# Substitutions in a nanobody modelled against a Bacteroidota HTH protein

A protein surface that mixes charged, polar and nonpolar groups poses a problem of balance: a binder must cover the nonpolar parts while replacing the hydrogen bonds that buried polar groups once made with water. The site considered here, a stretch of helices and loop on an HTH cro/C1-type domain-containing protein from Bacteroidota, was such a surface.

Target sequence: MKSFGQQIKELREKEQWTQRRLANALDVDVAVLSRIENENRFPKKRVGDIIRVVSNLFDTPESYLKLTYLSDEIASILETEEDYQEILKVTEAKVHYGREKKSVQSKLNFENESD

Starting nanobody (VHH) sequence: EVQLVESGGGLVQAGGSLRLSCAASGFAVSSGIMYWYRQAPGKEREWVAAINRNGTTFYADSVKGRFTISRDNSKNTVYLQMNSLKPEDTAVYYCNVKLKLSGVDGGRYWGQGTQVTVSS

Backbone model:
Amino acid sequence: MKSFGQQIKELREKEQWTQRRLANALDVDVAVLSRIENENRFPKKRVGDIIRVVSNLFDTPESYLKLTYLSDEIASILETEEDYQEILKVTEAKVHYGREKKSVQSKLNFENESD
Amino acid sequence: EVQLVESGGGLVQAGGSLRLSCAASGFAVSSGIMYWYRQAPGKEREWVAAINRNGTTFYADSVKGRFTISRDNSKNTVYLQMNSLKPEDTAVYYCNVKLKLSGVDGGRYWGQGTQVTVSS
């Protein structure tokens, strides 16, 4: 299964972009991009922006990229836990409960936006 | 005016197949990334599949191998072929487009949705 960083690297290489070119487009230095691609290590505050830019540059759905990123983060947290399956079950219930409270407002369904 | 109209939904038994259509007007389906999303009762919308401008397809893991997105540029229509349907596929299915450089307000446009119900 490909990490989010590996996915970015493959998109870049398919278009024959250098790391320097993508680093400039993401507004990060080349060392930061190298860590993103090869170590799956991200400036966390920039991930939303990085997903948006990569999506636009390589014509790749943001939903697809976001799924990969979030699953990597969750797996990283859980990979050393013996009870990770139970943790996932409880986590899903917590997410579902939180979404039920928010769905009463209806705001989230169509406020993601024309950006 | 950008419009998207979904069709092809209905009631089907588990293991069955349906083909959804998304007829577009006001833009060419090849000019943006076309998406399918779905929303089950009481749940938030979730992404299902996408096709980009050059025809490359993308799928959520929950549907990969069972669903196929395709496009017919001459009919300005995007399709979702759904095979091996499961009760958990029951939802309203929406198509959506994200336009990059649009003269039409820009951004993301949604259809009205089509109901798919998979009975066990």
């Amino acid at each position: 299964m490909k990490s989010f960083g590996q996915q970015i690297k493959e998109l870049r290489e398919k278009e024959q972009w250098t790391q320097r070119r993508l680093a400039n487009a993401l507004d990060v230095d080349v060392a930061v991009l190298s860590r993103i691609e090869n170590e799956n290590r991200f400036p966390k505050k920039r991930v939303g922006d990085i997903i948006r830019v990569v999506s636009n540059l390589f014509d790749t759905p943001e939903s697809y990229l976001k799924l990969t990123y979030l699953s990597d983060e969750i797996a990283s947290i859980l990979e050393t836990e013996e009870d990770y399956q139970e943790i996932l079950k409880v986590t899903e219930a917590k997410v579902h409960y939180g979404r039920e409270k928010k769905s009463v407002q209806s705001k989230l369904n169509f406020e993601n936006e024309s950006d | 005016e950008v419009q998207l109209v979904e069709s092809g939904g209905g009631l089907v038994q588990a293991g069955g197949s349906l083909r959804l259509s998304c007829a577009a007007s006001g833009f060419a389906v090849s000019s943006g990334i076309m998406y399918w999303y779905r929303q089950a009762p009481g749940k938030e919308r979730e992404w299902v599949a996408a096709i980009n401008r050059n025809g490359t397809t993308f799928y959520a893991d929950s549907v990969k191998g069972r669903f196929t997105i395709s496009r017919d540029n001459s009919k300005n229509t995007v399709y979702l072929q759904m095979n091996s349907l499961k009760p958990e596929d029951t939802a309203v299915y929406y198509c959506n487009v994200k336009l990059k450089l649009s003269g039409v307000d820009g951004g993301r446009y949604w259809g009205q949705g089509t109901q798919v119900t998979v009975s066990s």

All structures, and every gain, loss or lack of change described, were estimated by computation rather than measured. A script chose the substitutions, and each trial was compared with the baseline, the best design up to that point. Numbering runs sequentially along each chain, not by an antibody scheme, and all substitutions were in the binder.

## Trial 1: F58E

F58E, in CDR2, was predicted to weaken binding. It exchanged an aromatic ring for a carboxylate, but neither the starting design nor the variant could be placed reliably on the target, so no contact explained the result. The starting design remained the baseline.

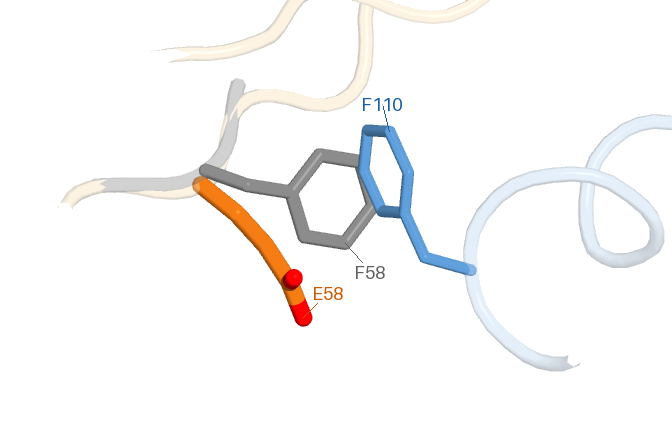
F58E near target F110, with the old binder laid onto the new pose (old side chain gray, new orange, target residues blue). Each close-up shows one of several predicted models, with close polar atoms joined by dashes; a bond that most other predictions lack is treated as absent in the text.

## Trial 2: N54L, K98L and G106S

N54L in CDR2, with K98L and G106S in CDR3, was expected to hurt. Two polar side chains became leucines and a glycine became serine. The binding mode stayed uncertain, leaving no structural explanation, and the substitutions were dropped.

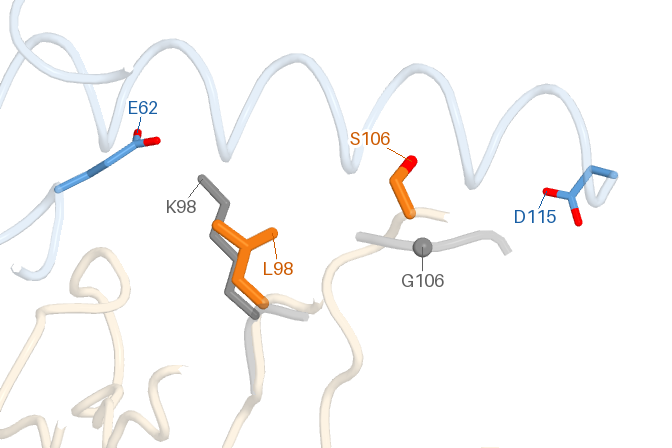
K98L and G106S with target E62 and D115.

## Trial 3: N54G, F58Y, V104I and R108H

Together, N54G, F58Y, V104I and R108H were predicted to strengthen binding, and the variant became the baseline. A well-defined complex now emerged. In CDR2, the backbone of G54 hydrogen-bonded to target D59, and Y58 lay against target T60, P61 and Y64. In CDR3, I104 only grazed target R52, as H108 did target E62.

Glycine may have let CDR2 approach the target loop while tyrosine covered its proline, although no single substitution could be credited.

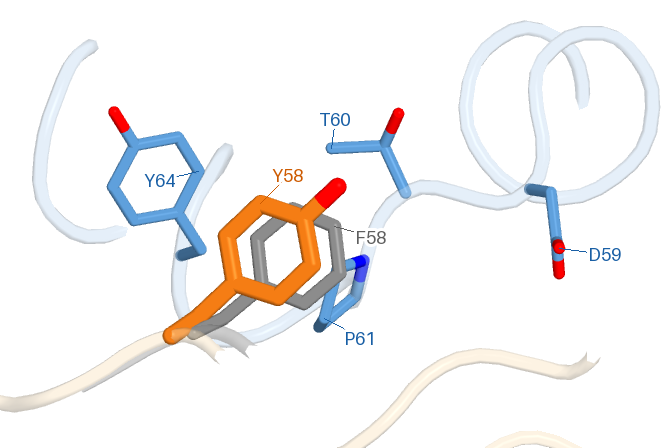
F58Y with target D59, T60, P61 and Y64.

## Trial 4: Y35A, N52Q and G54A

Y35A, N52Q and G54A were expected to hurt greatly and were discarded. In the baseline, Y35 of CDR1 had rested on target P61 and hydrogen-bonded to the backbone of target E62, while binder N52 and G54 both bonded to target D59. The variant had no reliable placement. Removing the ring while enlarging two closely fitted residues plausibly spoiled the fit around the loop.

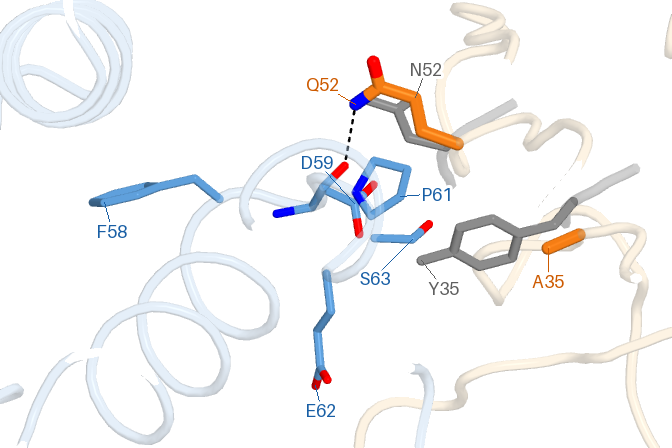
N52Q and Y35A with target F58, D59, P61, E62 and S63.

## Trial 5: I33V, Y58R and K98N

Much weaker binding was predicted for I33V, Y58R and K98N, so the baseline stood. Binder I33, in CDR1, had covered target D59, T60 and P61, binder Y58 had packed against the same loop, and binder K98 had formed a salt bridge with target E62. With all three changed, the complex became uncertain, and the loss could not be apportioned.

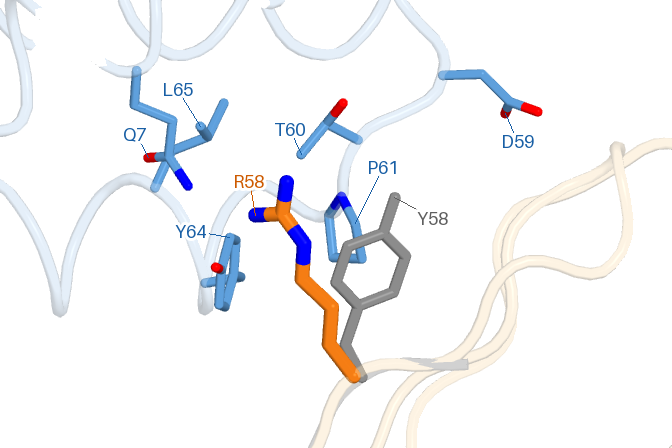
Y58R, laid onto the earlier pose, with target D59, T60, P61 and Y64.

## Trial 6: Y35K, G54K and Y58M

The combination of Y35K, G54K and Y58M was predicted to weaken binding sharply and was not kept. It replaced both tyrosines touching target P61 with flexible chains and put a lysine where glycine had bonded to target D59. No dependable complex remained, suggesting that positive charge near the target's acidic residues could not make up for lost shape complementarity.

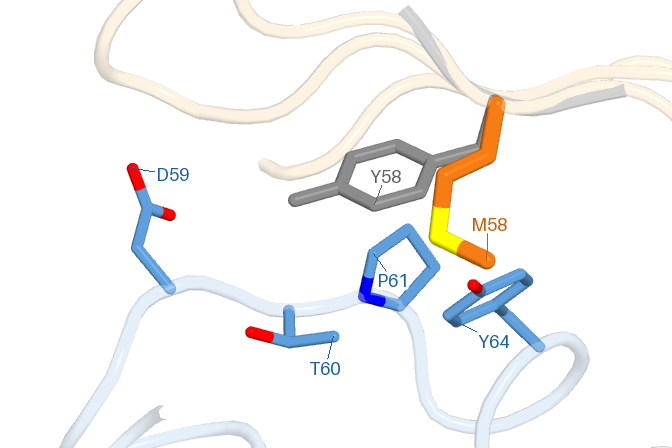
Y58M, laid onto the earlier pose, with target D59, T60, P61 and Y64.

## Trial 7: K98A

K98A alone was expected to help and was carried forward. The lysine's salt bridge to target E62 disappeared, and alanine made no persistent contact, but binder H108 gained a hydrogen bond to that glutamate. A salt bridge must repay the cost of stripping water from two charges, and this one may have been worth less than the arrangement that a small residue allowed. The earlier K98L and K98N had come with other changes and were not clean comparisons.

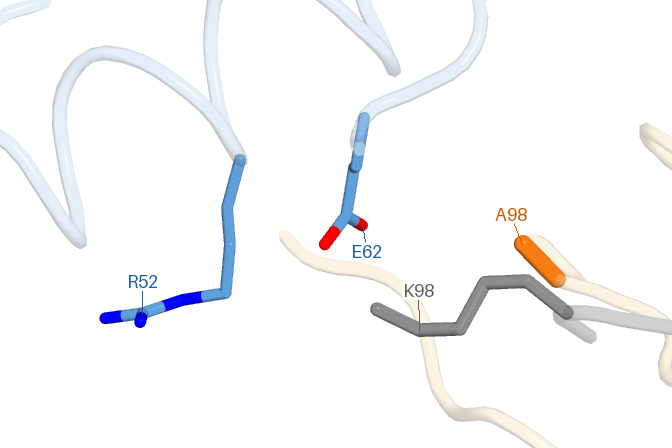
K98A with target R52 and E62.

## Trial 8: G103P, G106S and G107V

Stronger binding was predicted for G103P, G106S and G107V, and all three entered the baseline. None of these CDR3 glycines had held a lasting contact. Afterwards, binder S102, P103 and D105 made backbone hydrogen bonds to target N56, and binder S106 brushed target N56 and E62. Binder V107 stayed free, and binder Y35 lost its packing on target S63. Replacing glycines restricts a backbone, which may have settled CDR3 against the target helix.

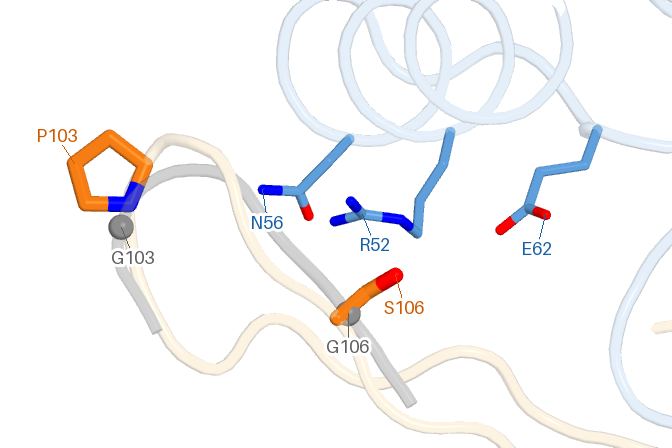
G103P and G106S with target R52, N56 and E62.

## Trial 9: Y35M, P103I and D105S

Y35M, P103I and D105S were expected to hurt severely and were rejected. Binder I103 and S105 retained backbone bonds to target N56, and the isoleucine added packing on target L57. Binder M35, however, scarcely reached target P61 and lacked tyrosine's bond to the target E62 backbone. Hydrogen bonds from binder R53, G54 and H108 were also lost, so the added packing was apparently outweighed by wider loosening.

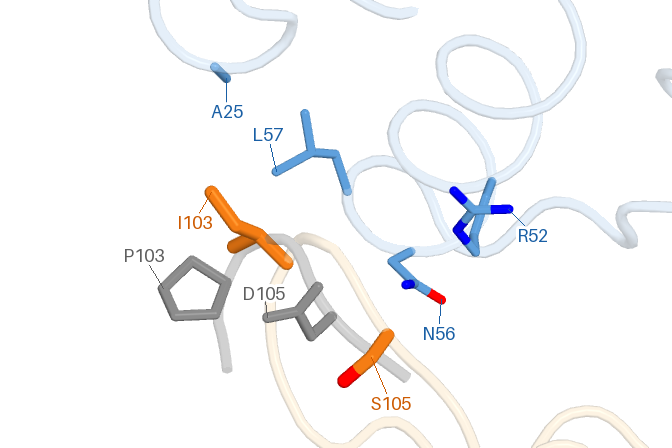
P103I and D105S with target A25, R52, N56 and L57.

## Trial 10: N52K, R53N, I104Y and S106Y

With N52K, R53N, I104Y and S106Y, binding was predicted to weaken greatly, and the baseline was unchanged. Binder N52 had bonded to the backbone of target D59, and binder R53 had paired with its charge. Binder I104 had nestled against target A25 and V53, while S106 of the binder made only glancing contact. The variant could not be positioned with confidence, perhaps because polar contacts were disturbed just as two bulky rings entered CDR3.

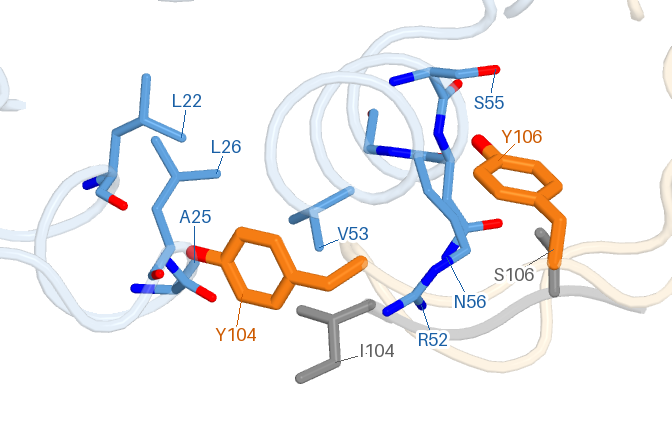
I104Y and S106Y, laid onto the earlier pose, with target A25, R52, V53, N56 and L57.

## Trial 11: R53M, T56D and L101T

R53M, T56D and L101T were predicted to strengthen binding and were adopted. Methionine kept arginine's packing and backbone hydrogen bond with target D59, but gave up the salt bridge and a bond to the target N56 backbone. Binder positions 56 and 101 had no stable contact before or after.

CDR3 also changed its hold on target N56: bonds from binder K100 and I104 replaced those from binder S102, P103 and D105, and I104 gained packing on target L57. This rearrangement may have supplied the gain, but its cause was not isolated.

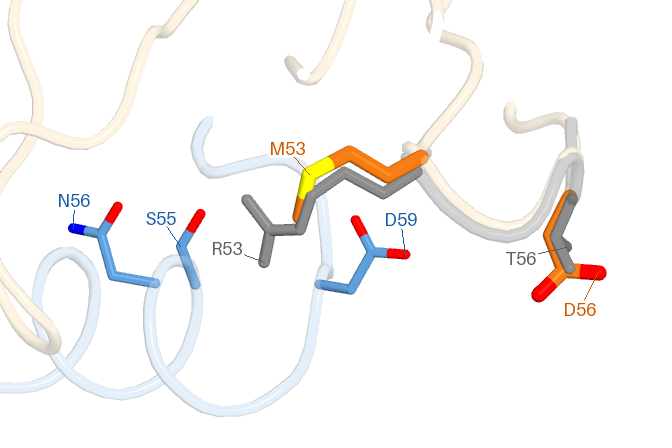
R53M and T56D with target S55, N56 and D59.

## Trial 12: I33H, G54V and P103R

A large loss of binding was predicted for I33H, G54V and P103R, which were set aside. Binder I33 had spanned the target loop, G54 had bonded to target D59, and P103 had lightly touched target N56 and L57. No clear binding mode survived. A polar ring may have packed poorly on the loop, and valine may not have tolerated glycine's backbone geometry.

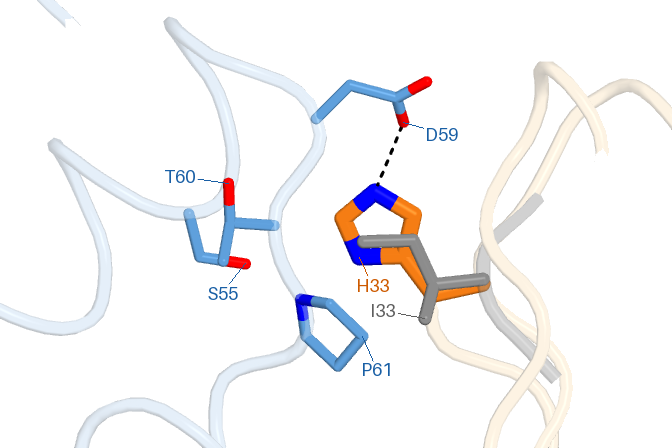
I33H with target S55, D59, T60 and P61.

## Trial 13: A50Y, Y58W and S106Y

A50Y, Y58W and S106Y were expected to hurt badly and were not retained. Binder A50 and Y58 had both sat against target P61, and binder S106 had by then formed a hydrogen bond to target N56. Every replacement was larger, so crowding was a plausible reason why the variant lacked a well-defined complex.

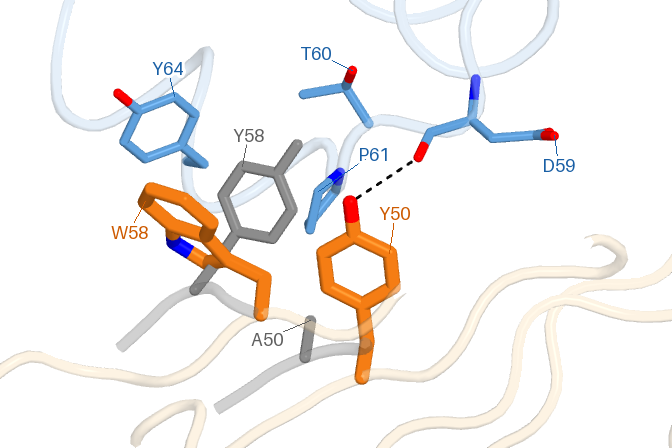
Y58W and A50Y with target D59, T60, P61 and Y64.

## Trial 14: N52L, Y58P, P103M and S106R

Binding was predicted to be far weaker with N52L, Y58P, P103M and S106R, and the baseline held. Leucine could not reproduce asparagine's side-chain bond to the target D59 backbone, and proline removed the aromatic face covering target P61 and Y64. The other two substitutions put long chains beside target N56. Any of these could have contributed to the variant's uncertain placement.

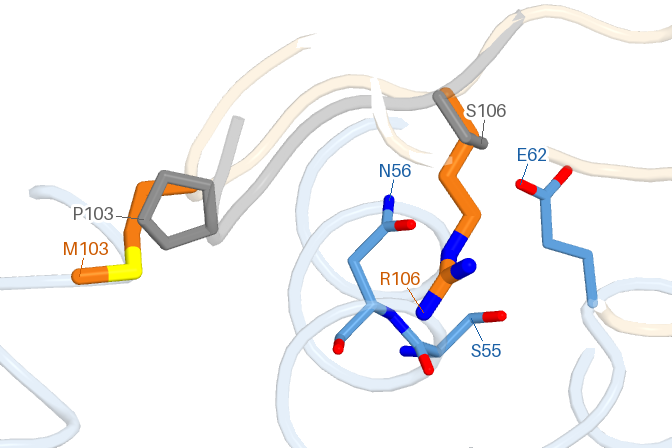
S106R and P103M, laid onto the earlier pose, with target S55, N56 and E62.

## Trial 15: Y35T

Y35T by itself was predicted to weaken binding greatly and was dropped. In this baseline, tyrosine had packed against target P61 and S63 and bonded to the target E62 backbone, whereas threonine made no lasting contact. New contacts from binder Y58 to target T60 and from binder P103 to target N56 did not compensate. The position appeared to need tyrosine's reach, ring and hydroxyl, consistent with the alanine, lysine and methionine variants.

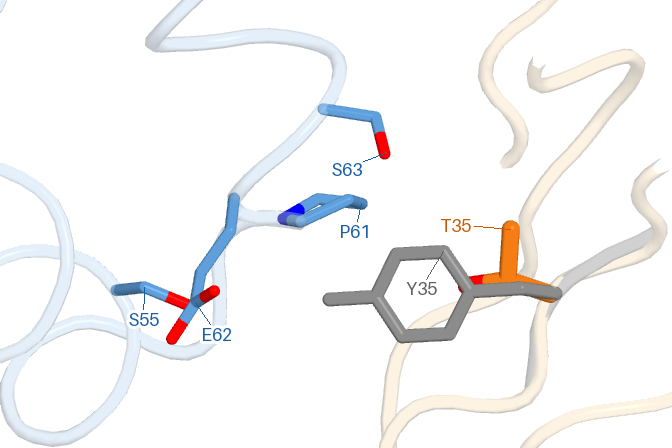
Y35T with target S55, P61, E62 and S63.

## Trial 16: Y58S

The single substitution Y58S was expected to hurt severely and was discarded. Serine kept a hydroxyl but lacked the ring that had lain on target P61 and Y64, and the binder could no longer be placed reliably. Aromatic packing probably mattered here, although the earlier tryptophan variant, confounded by its other changes, gave no support for a larger ring.

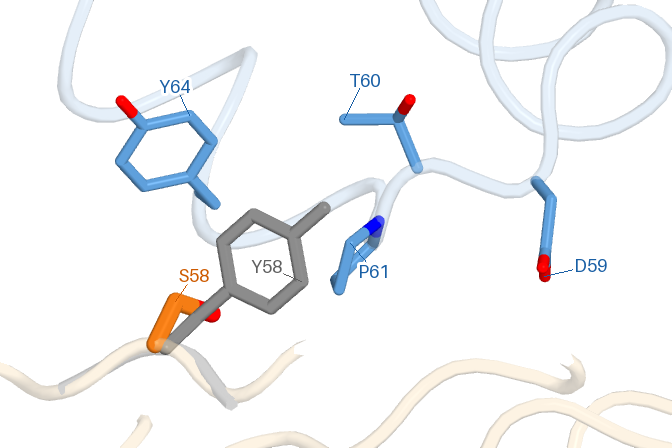
Y58S, laid onto the earlier pose, with target D59, T60, P61 and Y64.

## Trial 17: M53R, D56K and V107T

M53R, D56K and V107T were predicted to leave binding essentially unchanged, and the baseline was kept. Arginine restored the salt bridge to target D59, while binder positions 56 and 107 remained without steady contacts. Binder W47 and Y58 gained packing on target L67 and T60, respectively. As in trial 11, the salt bridge seemed dispensable, though opposing effects could have cancelled.

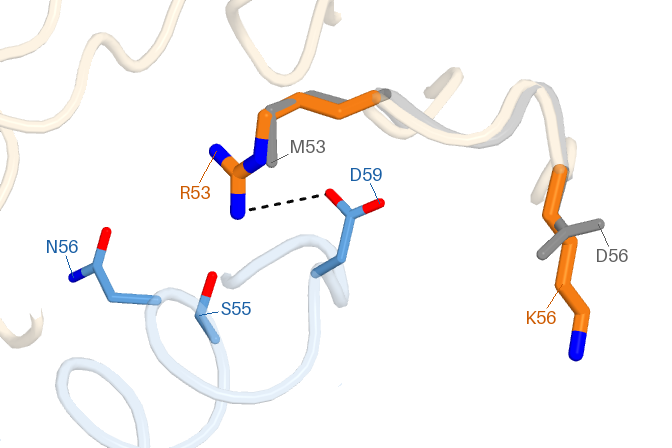
M53R and D56K with target S55, N56 and D59.

## The final design and what the target favored

The best design came from trial 11 and was predicted to bind far more strongly than the start. It carried R53M, N54G, T56D, F58Y, K98A, L101T, G103P, V104I, G106S, G107V and R108H.

Final sequence: EVQLVESGGGLVQAGGSLRLSCAASGFAVSSGIMYWYRQAPGKEREWVAAINMGGDTYYADSVKGRFTISRDNSKNTVYLQMNSLKPEDTAVYYCNVALKTSPIDSVHYWGQGTQVTVSS

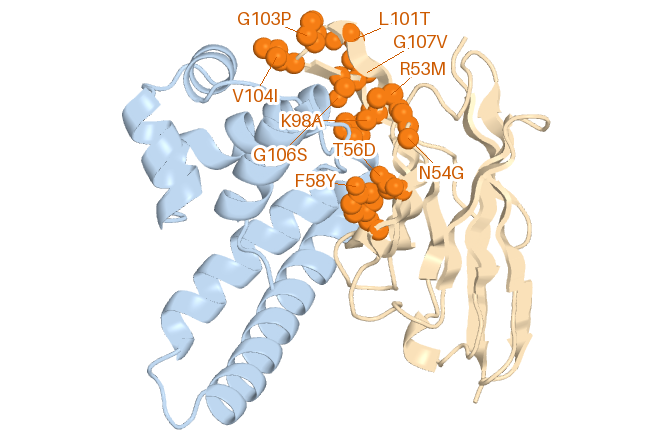
The final complex, with the target pale blue, the binder pale orange and side chains that differ from the start as orange spheres.

The predictions favored a close enclosure of target P61 by binder I33, Y35, A50 and Y58: a branched aliphatic residue, a small one and two tyrosines. The evidence was firmest for the tyrosines, each of which was replaced alone. At target D59, the preferred arrangement was hydrogen bonding from binder N52 and the backbones of binder M53 and G54, with arginine also tolerated at position 53.

In CDR3, the favored design had fewer glycines and alanine at position 98. Its nonpolar I104 lay on target V53 and L57, its K100, I104 and S106 bonded to target N56, and its D105 paired with target R52. Binder framework residues Y37, W47 and E44 added contacts with target S63, Y64 and R99 but were never varied.

The predictions argued against replacing either tyrosine and, less directly, against adding bulk at binder positions 50, 52, 54 and 106. Overall, they favored snug packing and backbone hydrogen bonds over salt bridges to target D59 or E62.